# Interface chemistry of a nanobody against a zinc-ribbon protein

The site on the zinc-ribbon 15 domain-containing protein posed a mixed chemical problem. Its strands displayed aromatic and aliphatic side chains among polar ones, while an adjoining loop offered tyrosine, histidine and open backbone groups. A binder had to cover nonpolar surface without leaving buried polar atoms unpaired. All structures and binding outcomes described here were computed, not measured.

Target sequence: MIFIGSIAQGQKDLGFIQTLICKKCGRYSSVSVFMVYTYFSFFFIPLFKWGKKYYAVSNCCQTTFSIPDEIGKAIARGEAVTLREDDLEIVGTSVSYAHCPDCGFLLSSEYTYCPKCGRKL

Starting nanobody sequence: EVQLLESGGGEVQPGGSLRLSCAASGFTVSDNIMSWYRQAPGKQREWVSTIYSDGNTDYAESVKGRFTISRDNAKNTLYLQMSSLRAEDTAVYYCAKETVIIPGIGPFQYIYWGQGTLVTVKP

Predicted structure:
């Protein structure tokens, strides 16, 4: 039997933007909210999604903040929400990222080889 | 709402030059990771160049030395200066805004695409 199912991760822009003073860098800017999820594909068709998590990414320094699930779900439903400083927890910060010169895959600075095409970096 | 509108495409002879523009709205170009991608007929979309929020630039090996990415913060506009154009550079060129999401397991990117502008290099 040819393998025709896969598990992967996806992301969605929830269309929510809020101006605020960035908790990481202190600049007056904004955050945009995204949902990240895991999905199962069969014959390259996404069938099931699970493991939804919600993140805010700052537009000033590209810092990733986690958001409580209840607040993230409310944003995803289109409800009126105001994010407070206590709702945002730093889980990732901007680091040096580059694109693989051969295939364009987004690289972290610690990679020795491109994970997509195998090019030595 | 993120909007990206490319312009400046057209026909050019081999060895010629073109400058592509991307007018952005709904966000500030200089605060974001901005890229150019291209898609030749029958091929997958491929990365061309990126300018980062700090101003650093990266280029695909196939265009390095020939193409220059830049931005004009006052006009909120991204540019791609293309020189020494070759037939293999013929493609639809797309402006892109990249958002990197770091949820603890490797970086993810979400890409906002423009509608594209056609560049044709006549043989």

Numbering is sequential along each chain rather than by an antibody scheme, and residues belong to the binder unless marked as the target's. In the starting model, CDR3 spanned the strands around target Phe34 and the loop around target Tyr97, while CDR2 lay beside target His99.

## 1. Asp54 to Asn, Gln109 to Arg, Ile111 to Thr

The binder was changed by Asp54 to Asn, Gln109 to Arg and Ile111 to Thr, and a large predicted impairment followed. Only Gln109, in CDR3, had made steady contacts: a backbone hydrogen bond to target Gln11 and packing against target Leu106. Charge beside that leucine may have been unfavorable, but the mutant gave no reliable pose to check.

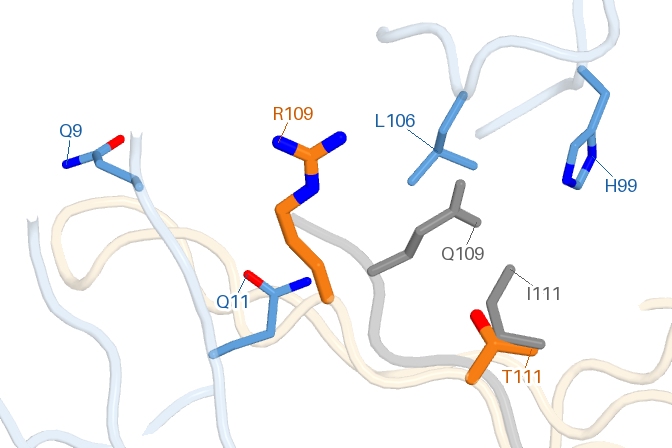
Gln109 to Arg and Ile111 to Thr, overlaid on the earlier pose near target Gln11 and Leu106, with old side chains gray, new ones orange and target residues blue. In every panel, a dashed line is a polar contact in that particular model; the text follows the consensus of the predictions, so the two can differ.

## 2. Thr50 to Gln, Ile101 to Met, Tyr112 to His

With Thr50 to Gln, Ile101 to Met and Tyr112 to His, modelled binding appeared greatly diminished. Thr50 had touched target His99, Ile101 had nestled among target Gln11, Phe34, Val36 and Tyr55, and Tyr112 had hydrogen-bonded to target Asp13. The new contacts were uncertain, though flexible methionine may have fitted the strands less snugly than branched isoleucine.

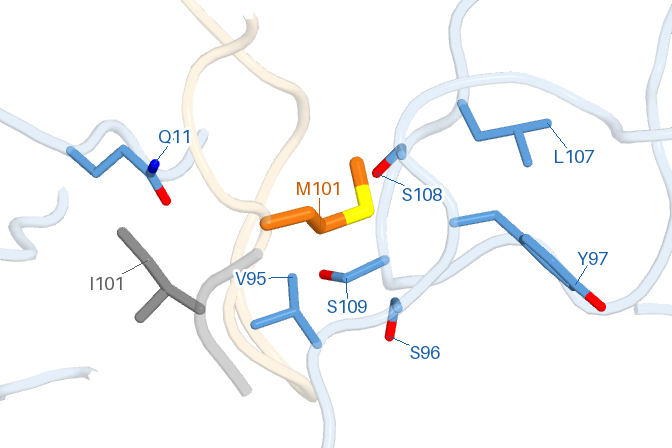
Ile101 to Met, shown with target Gln11, Tyr97 and Leu107.

## 3. Val100 to Gly, Gln109 to Glu

Val100 to Gly with Gln109 to Glu was predicted to weaken binding. Both original residues had rested against target Leu106, and Val100 also against target Tyr97. No dependable pose emerged, but glycine plausibly removed packing and loosened CDR3, while glutamate brought charge to a nonpolar contact.

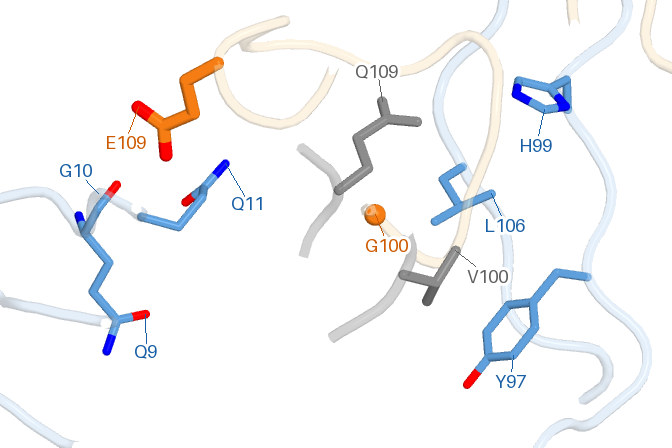
Val100 to Gly and Gln109 to Glu, overlaid on the earlier pose near target Gln11, Tyr97 and Leu106.

## 4. Asp58 to Tyr, Tyr59 to Phe, Tyr110 to Phe

Against the best design so far, Asp58 to Tyr, Tyr59 to Phe and Tyr110 to Phe were computed to be negative for binding. The two CDR2 residues had only grazed the target, whereas Tyr110 had lain across target Gln11, Lys12, Asp13 and Phe34. Its hydroxyl may have suited that largely polar patch, although the mutant's placement remained unresolved.

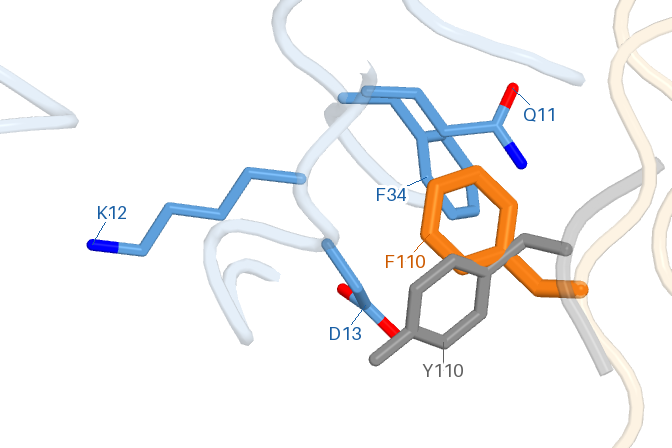
Tyr110 to Phe, shown with target Gln11, Lys12, Asp13 and Phe34.

## 5. Ile101 to Tyr, Ile102 to Leu, Tyr110 to Phe

Once the binder took on Ile101 to Tyr, Ile102 to Leu and Tyr110 to Phe, its expected engagement was severely impaired. Ile102 had contacted target Gly92 and Tyr97, and the other two had shared target Phe34. Tyrosine may have been too bulky at position 101, but no trustworthy pose showed this.

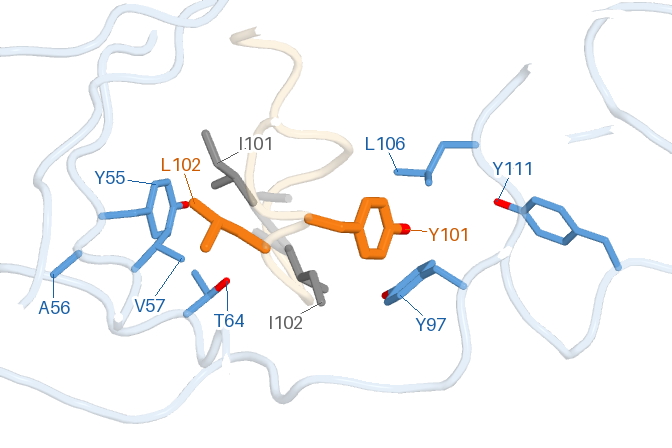
Ile101 to Tyr and Ile102 to Leu, overlaid on the earlier pose near target Tyr55, Thr64 and Tyr97.

## 6. Asp31 to Thr, Gln109 to Lys

For Asp31 to Thr with Gln109 to Lys, the predicted consequence was a loss in binding. Asp31, in CDR1, had bonded through its backbone to target Gln62, which threonine could in principle also do. Charge near target Leu106 was again a possible cause, though the complex could not be modelled reliably.

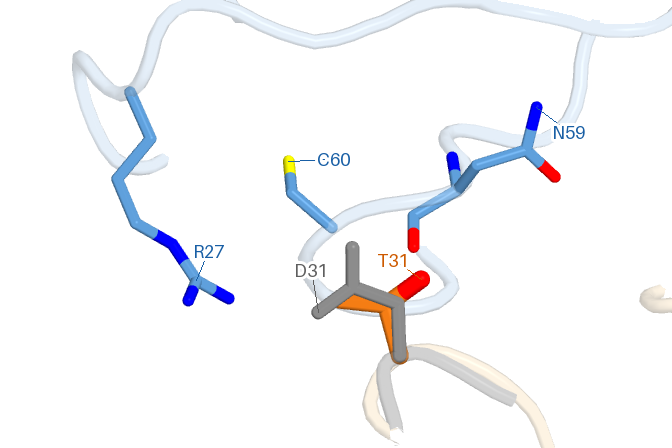
Asp31 to Thr, overlaid on the earlier pose near target Arg27, Asn59 and Cys60.

## 7. Tyr52 to Phe, Glu98 to Asp

Changing Tyr52 to Phe and Glu98 to Asp led to a large predicted impairment. Both original residues had hydrogen-bonded to target His99. The mutant had no clear pose, but removing a hydroxyl and shortening a carboxylate's reach could have broken both bonds, however conservative the mutations looked.

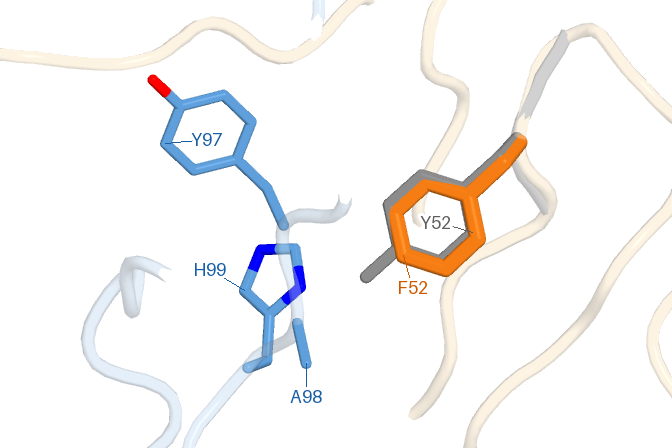
Tyr52 to Phe, overlaid on the earlier pose near target Tyr97, Ala98 and His99.

## 8. Ser35 to Lys, Asp58 to Trp, Tyr110 to Gln

In the presence of Ser35 to Lys, Asp58 to Trp and Tyr110 to Gln, computed binding appeared much weaker. Ser35 and Asp58 had skirted target His99, so larger replacements may have crowded that loop. Glutamine also lacked the ring that had met target Phe34. The resulting arrangement was undetermined.

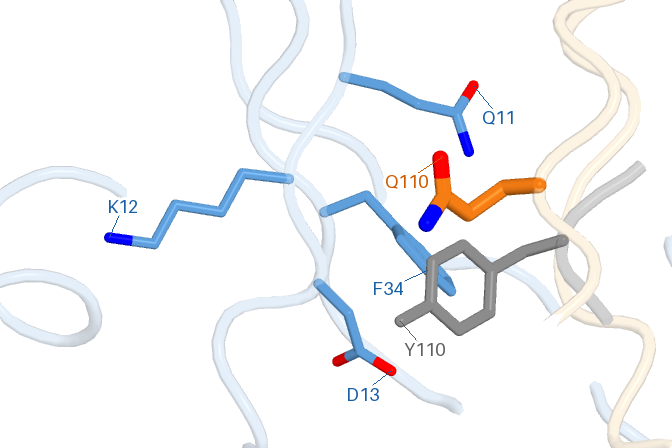
Tyr110 to Gln, shown with target Gln11, Lys12, Asp13 and Phe34.

## 9. Ile102 to Thr, Pro107 to Asn

Ile102 to Thr with Pro107 to Asn was predicted to strengthen binding. Thr102 kept the backbone hydrogen bond to target Thr64 and added a side-chain bond to it, giving up isoleucine's packing against target Gly92 and Tyr97. Threonine retains isoleucine's branching but carries a hydroxyl, which probably suited this polar neighbor.

Pro107 had leaned on target Tyr97 and Leu106, whereas Asn107 only brushed the tyrosine. Elsewhere, Asn32 gained a hydrogen bond to the backbone of target Asn59, Glu61 a salt bridge with target Arg119, and Ile101 contact with target Val57. Neither mutation could be credited alone, and both were carried forward, replacing the starting sequence as the best design so far.

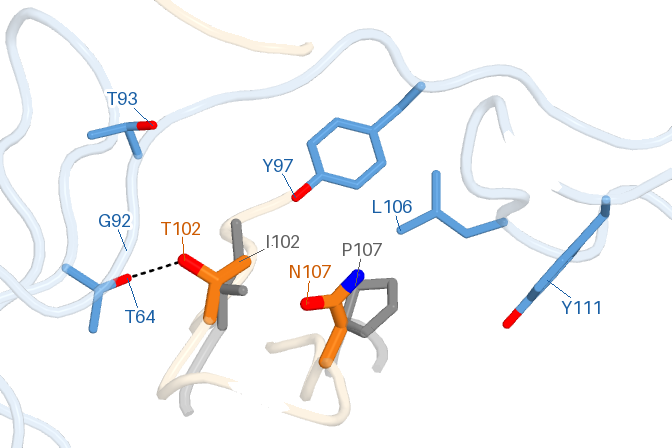
Ile102 to Thr and Pro107 to Asn, shown with target Thr64, Gly92, Tyr97 and Leu106.

## 10. Val100 to Glu, Thr102 to Leu

Relative to the new best design, Val100 to Glu with Thr102 to Leu was computed to be strongly negative for binding. Leucine could not reproduce the hydroxyl bond to target Thr64, and glutamate put charge where valine had met target Tyr97. Either might have caused the loss, and no credible pose distinguished them.

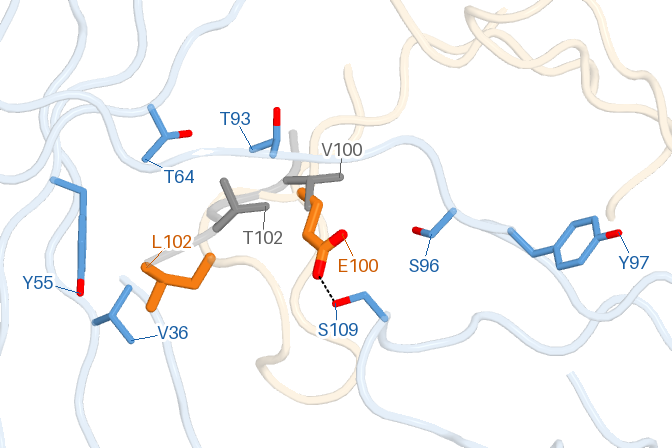
Thr102 to Leu and Val100 to Glu, shown with target Tyr55, Thr64 and Tyr97.

## 11. Thr102 to Ile, Phe108 to Pro

With Thr102 to Ile and Phe108 to Pro, engagement was expected to be greatly impaired. The reversion removed the hydroxyl that had bonded to target Thr64, and proline replaced a ring lying against target Gln9 and Val36. Proline may also have distorted CDR3, although the bound geometry stayed uncertain.

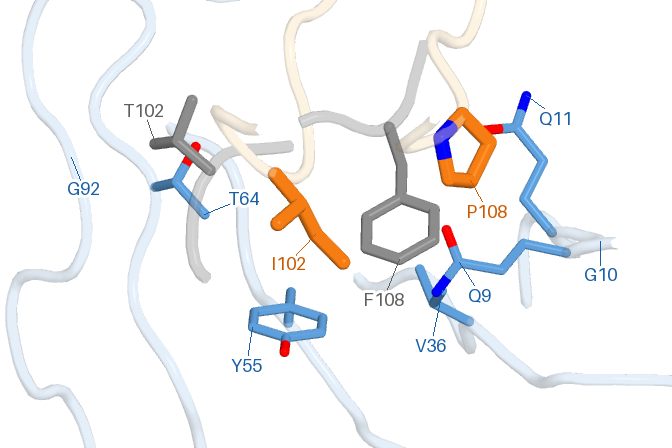
Thr102 to Ile and Phe108 to Pro, shown with target Gln9, Val36 and Thr64.

## 12. Tyr52 to Arg, Glu98 to Pro

The modelled consequence of Tyr52 to Arg with Glu98 to Pro was a large loss in binding. Tyr52 had lain along target Tyr97, Ala98 and His99, and both it and Glu98 had hydrogen-bonded to that histidine. As with mutant 7, no convincing pose remained, suggesting that at least one of the pair needed precise geometry.

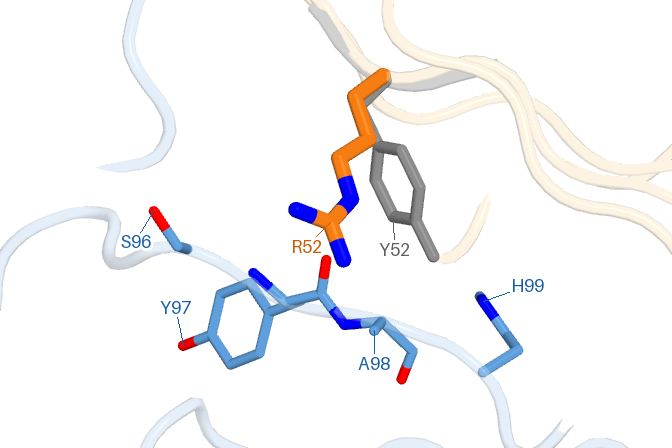
Tyr52 to Arg, overlaid on the earlier pose near target Tyr97, Ala98 and His99.

## 13. Ile33 to Leu, Thr50 to Tyr

The binder was changed by Ile33 to Leu and Thr50 to Tyr, with essentially no net effect on predicted binding. Position 33 exchanged target Tyr97 for target Gln62. Tyr50 kept threonine's contact with target His99, added a hydrogen bond to it and reached target Ala98.

Tyr37 and Ser53 also gained hydrogen bonds, but Asp31 lost a salt bridge with target Arg27, and Asn32 its bond to target Asn59. Gains and losses apparently cancelled, and the mutations were not retained.

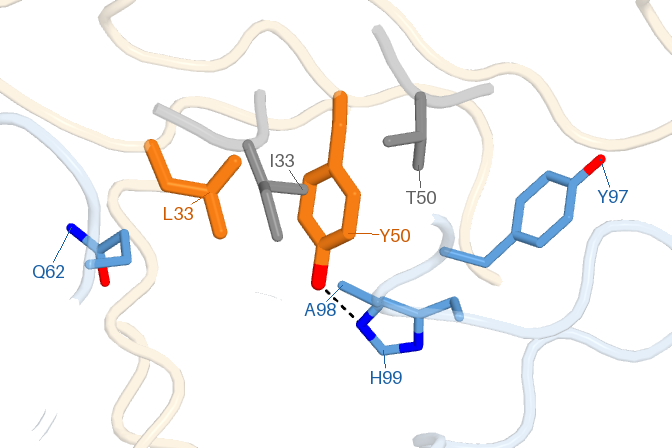
Thr50 to Tyr and Ile33 to Leu, shown with target Gln62, Tyr97, Ala98 and His99.

## 14. Thr99 to Phe, Phe108 to Leu, Tyr110 to Phe

With Thr99 to Phe, Phe108 to Leu and Tyr110 to Phe present, modelled binding appeared sharply diminished. Thr99 had sat against target Phe34 and Val57, perhaps leaving no room for a ring. The other mutations removed aromatic surface near target Val36 and a hydroxyl from the residue covering target Asp13. New contacts could not be assigned.

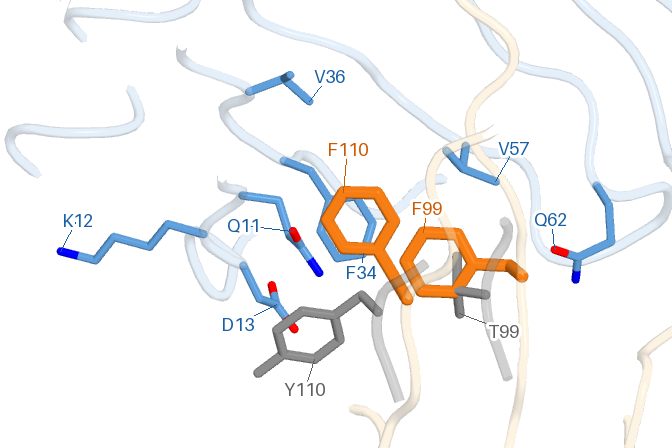
Tyr110 to Phe and Thr99 to Phe, shown with target Asp13, Phe34 and Val57.

## 15. Thr50 to Asn, Tyr59 to Ile, Ile101 to Arg

Thr50 to Asn, Tyr59 to Ile and Ile101 to Arg were predicted to weaken binding greatly. Thr50 had touched target His99 and Tyr59 had been peripheral, while Ile101 had occupied the patch of target Phe34, Val36, Tyr55 and Val57. Burying arginine there would probably be costly, though the mutant could not be placed with confidence.

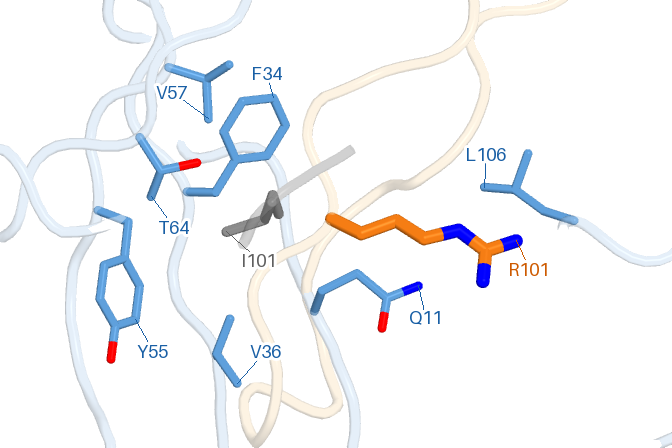
Ile101 to Arg, overlaid on the earlier pose near target Phe34, Val36, Tyr55 and Val57.

## 16. Lys97 to Thr, Tyr112 to Asn

Compared with the best design so far, Lys97 to Thr with Tyr112 to Asn was computed to be strongly unfavorable. Lys97 had scarcely reached target Asn59, but Tyr112 had hydrogen-bonded to target Asp13 and covered target Phe34. Asparagine was probably too short to do both, an inference made without a reliable pose.

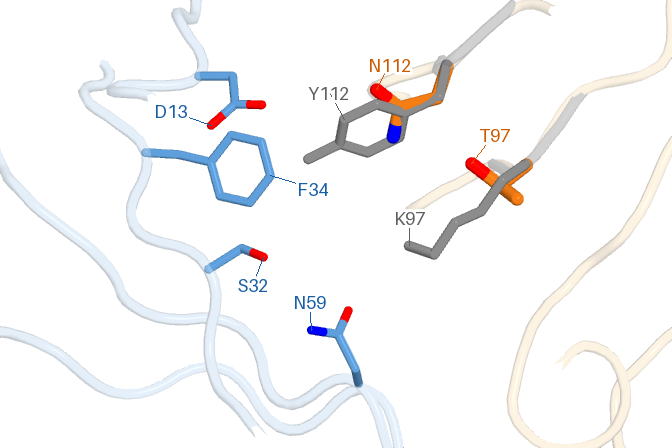
Tyr112 to Asn and Lys97 to Thr, overlaid on the earlier pose near target Asp13, Phe34 and Asn59.

## 17. Ile101 to Trp, Pro103 to Ala, Tyr110 to Phe

When the binder took on Ile101 to Trp, Pro103 to Ala and Tyr110 to Phe, its expected engagement fell steeply. Ile101 and Pro103 had both pressed against target Tyr55. Tryptophan may have overfilled that space while alanine relaxed the loop, and position 110 again lost its hydroxyl. No well-defined complex emerged.

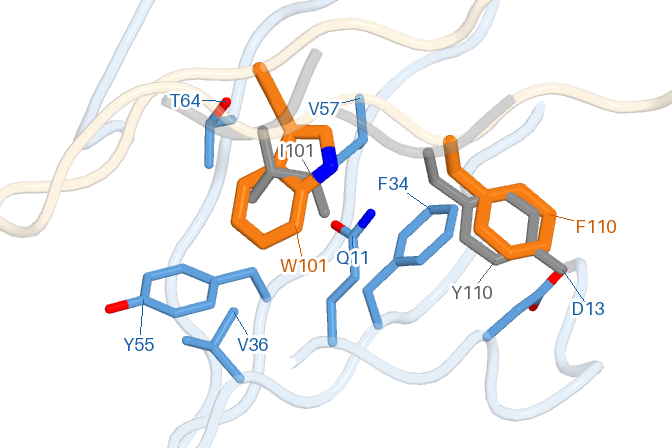
Ile101 to Trp and Tyr110 to Phe, shown with target Asp13, Phe34, Val36 and Tyr55.

## 18. Asp31 to Asn, Asp58 to Ala, Gln109 to His

For Asp31 to Asn, Asp58 to Ala and Gln109 to His, the predicted consequence was a large gain in binding. His109 preserved the backbone bond to target Gln11 and the packing against target Leu106, while adding contact with target Ala98 and a hydrogen bond to the backbone of target Leu107. A mostly neutral ring that can both pack and hydrogen-bond may have suited this spot better than arginine, glutamate or lysine.

Asn31 traded a salt bridge with target Arg27 and contact with target Cys60 for a backbone bond to target Gln62. Ala58 gave up a bond to the backbone of target His99 and settled against target Pro101. Framework Tyr37 engaged target His99 as Thr50 withdrew from it. The individual contributions were not isolated, and all three mutations were kept.

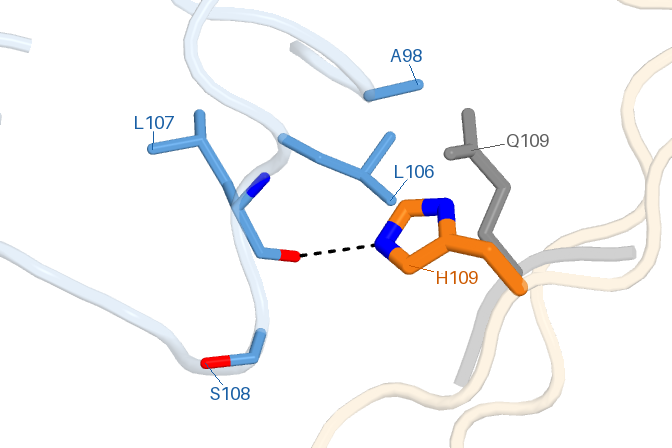
Gln109 to His, shown with target Ala98, Leu106, Leu107 and Ser108.

## What the target favored

Mutant 18 was the best design overall, with a confidently modelled interface and much better predicted binding than the start. It combined Asp31 to Asn, Asp58 to Ala, Ile102 to Thr, Pro107 to Asn and Gln109 to His.

Final sequence: EVQLLESGGGEVQPGGSLRLSCAASGFTVSNNIMSWYRQAPGKQREWVSTIYSDGNTAYAESVKGRFTISRDNAKNTLYLQMSSLRAEDTAVYYCAKETVITPGIGNFHYIYWGQGTLVTVKP

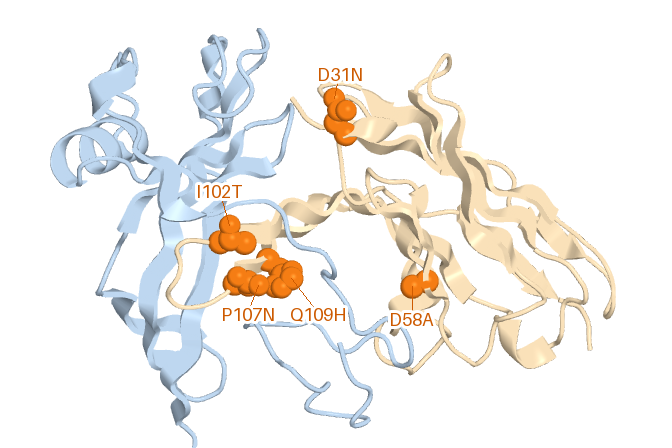
The whole final complex, with the target pale blue, the binder pale orange and side chains that differ from the start as orange spheres.

Because mutations always came in groups, preferences at single positions remained inferences. On the strands, the predictions favored compact, branched Thr99 and Ile101 against target Phe34 and Val57, supported by aromatic Phe108 and by tyrosines at 110 and 112 beside target Asp13. On the loop, they favored nonpolar Val100, with Tyr52 and Glu98 as hydrogen-bond partners for target His99. The predicted gains came with a small hydroxyl side chain at 102 facing target Thr64, histidine at 109, asparagines at 31 and 107, and alanine at 58.

The predictions disfavored mutants carrying long or bulky residues at 99 or 101, fully charged ones at 100 or 109, or large rings at 58. Even mild-looking substitutions accompanied predicted losses when they removed the hydroxyl from Tyr52 or Tyr110.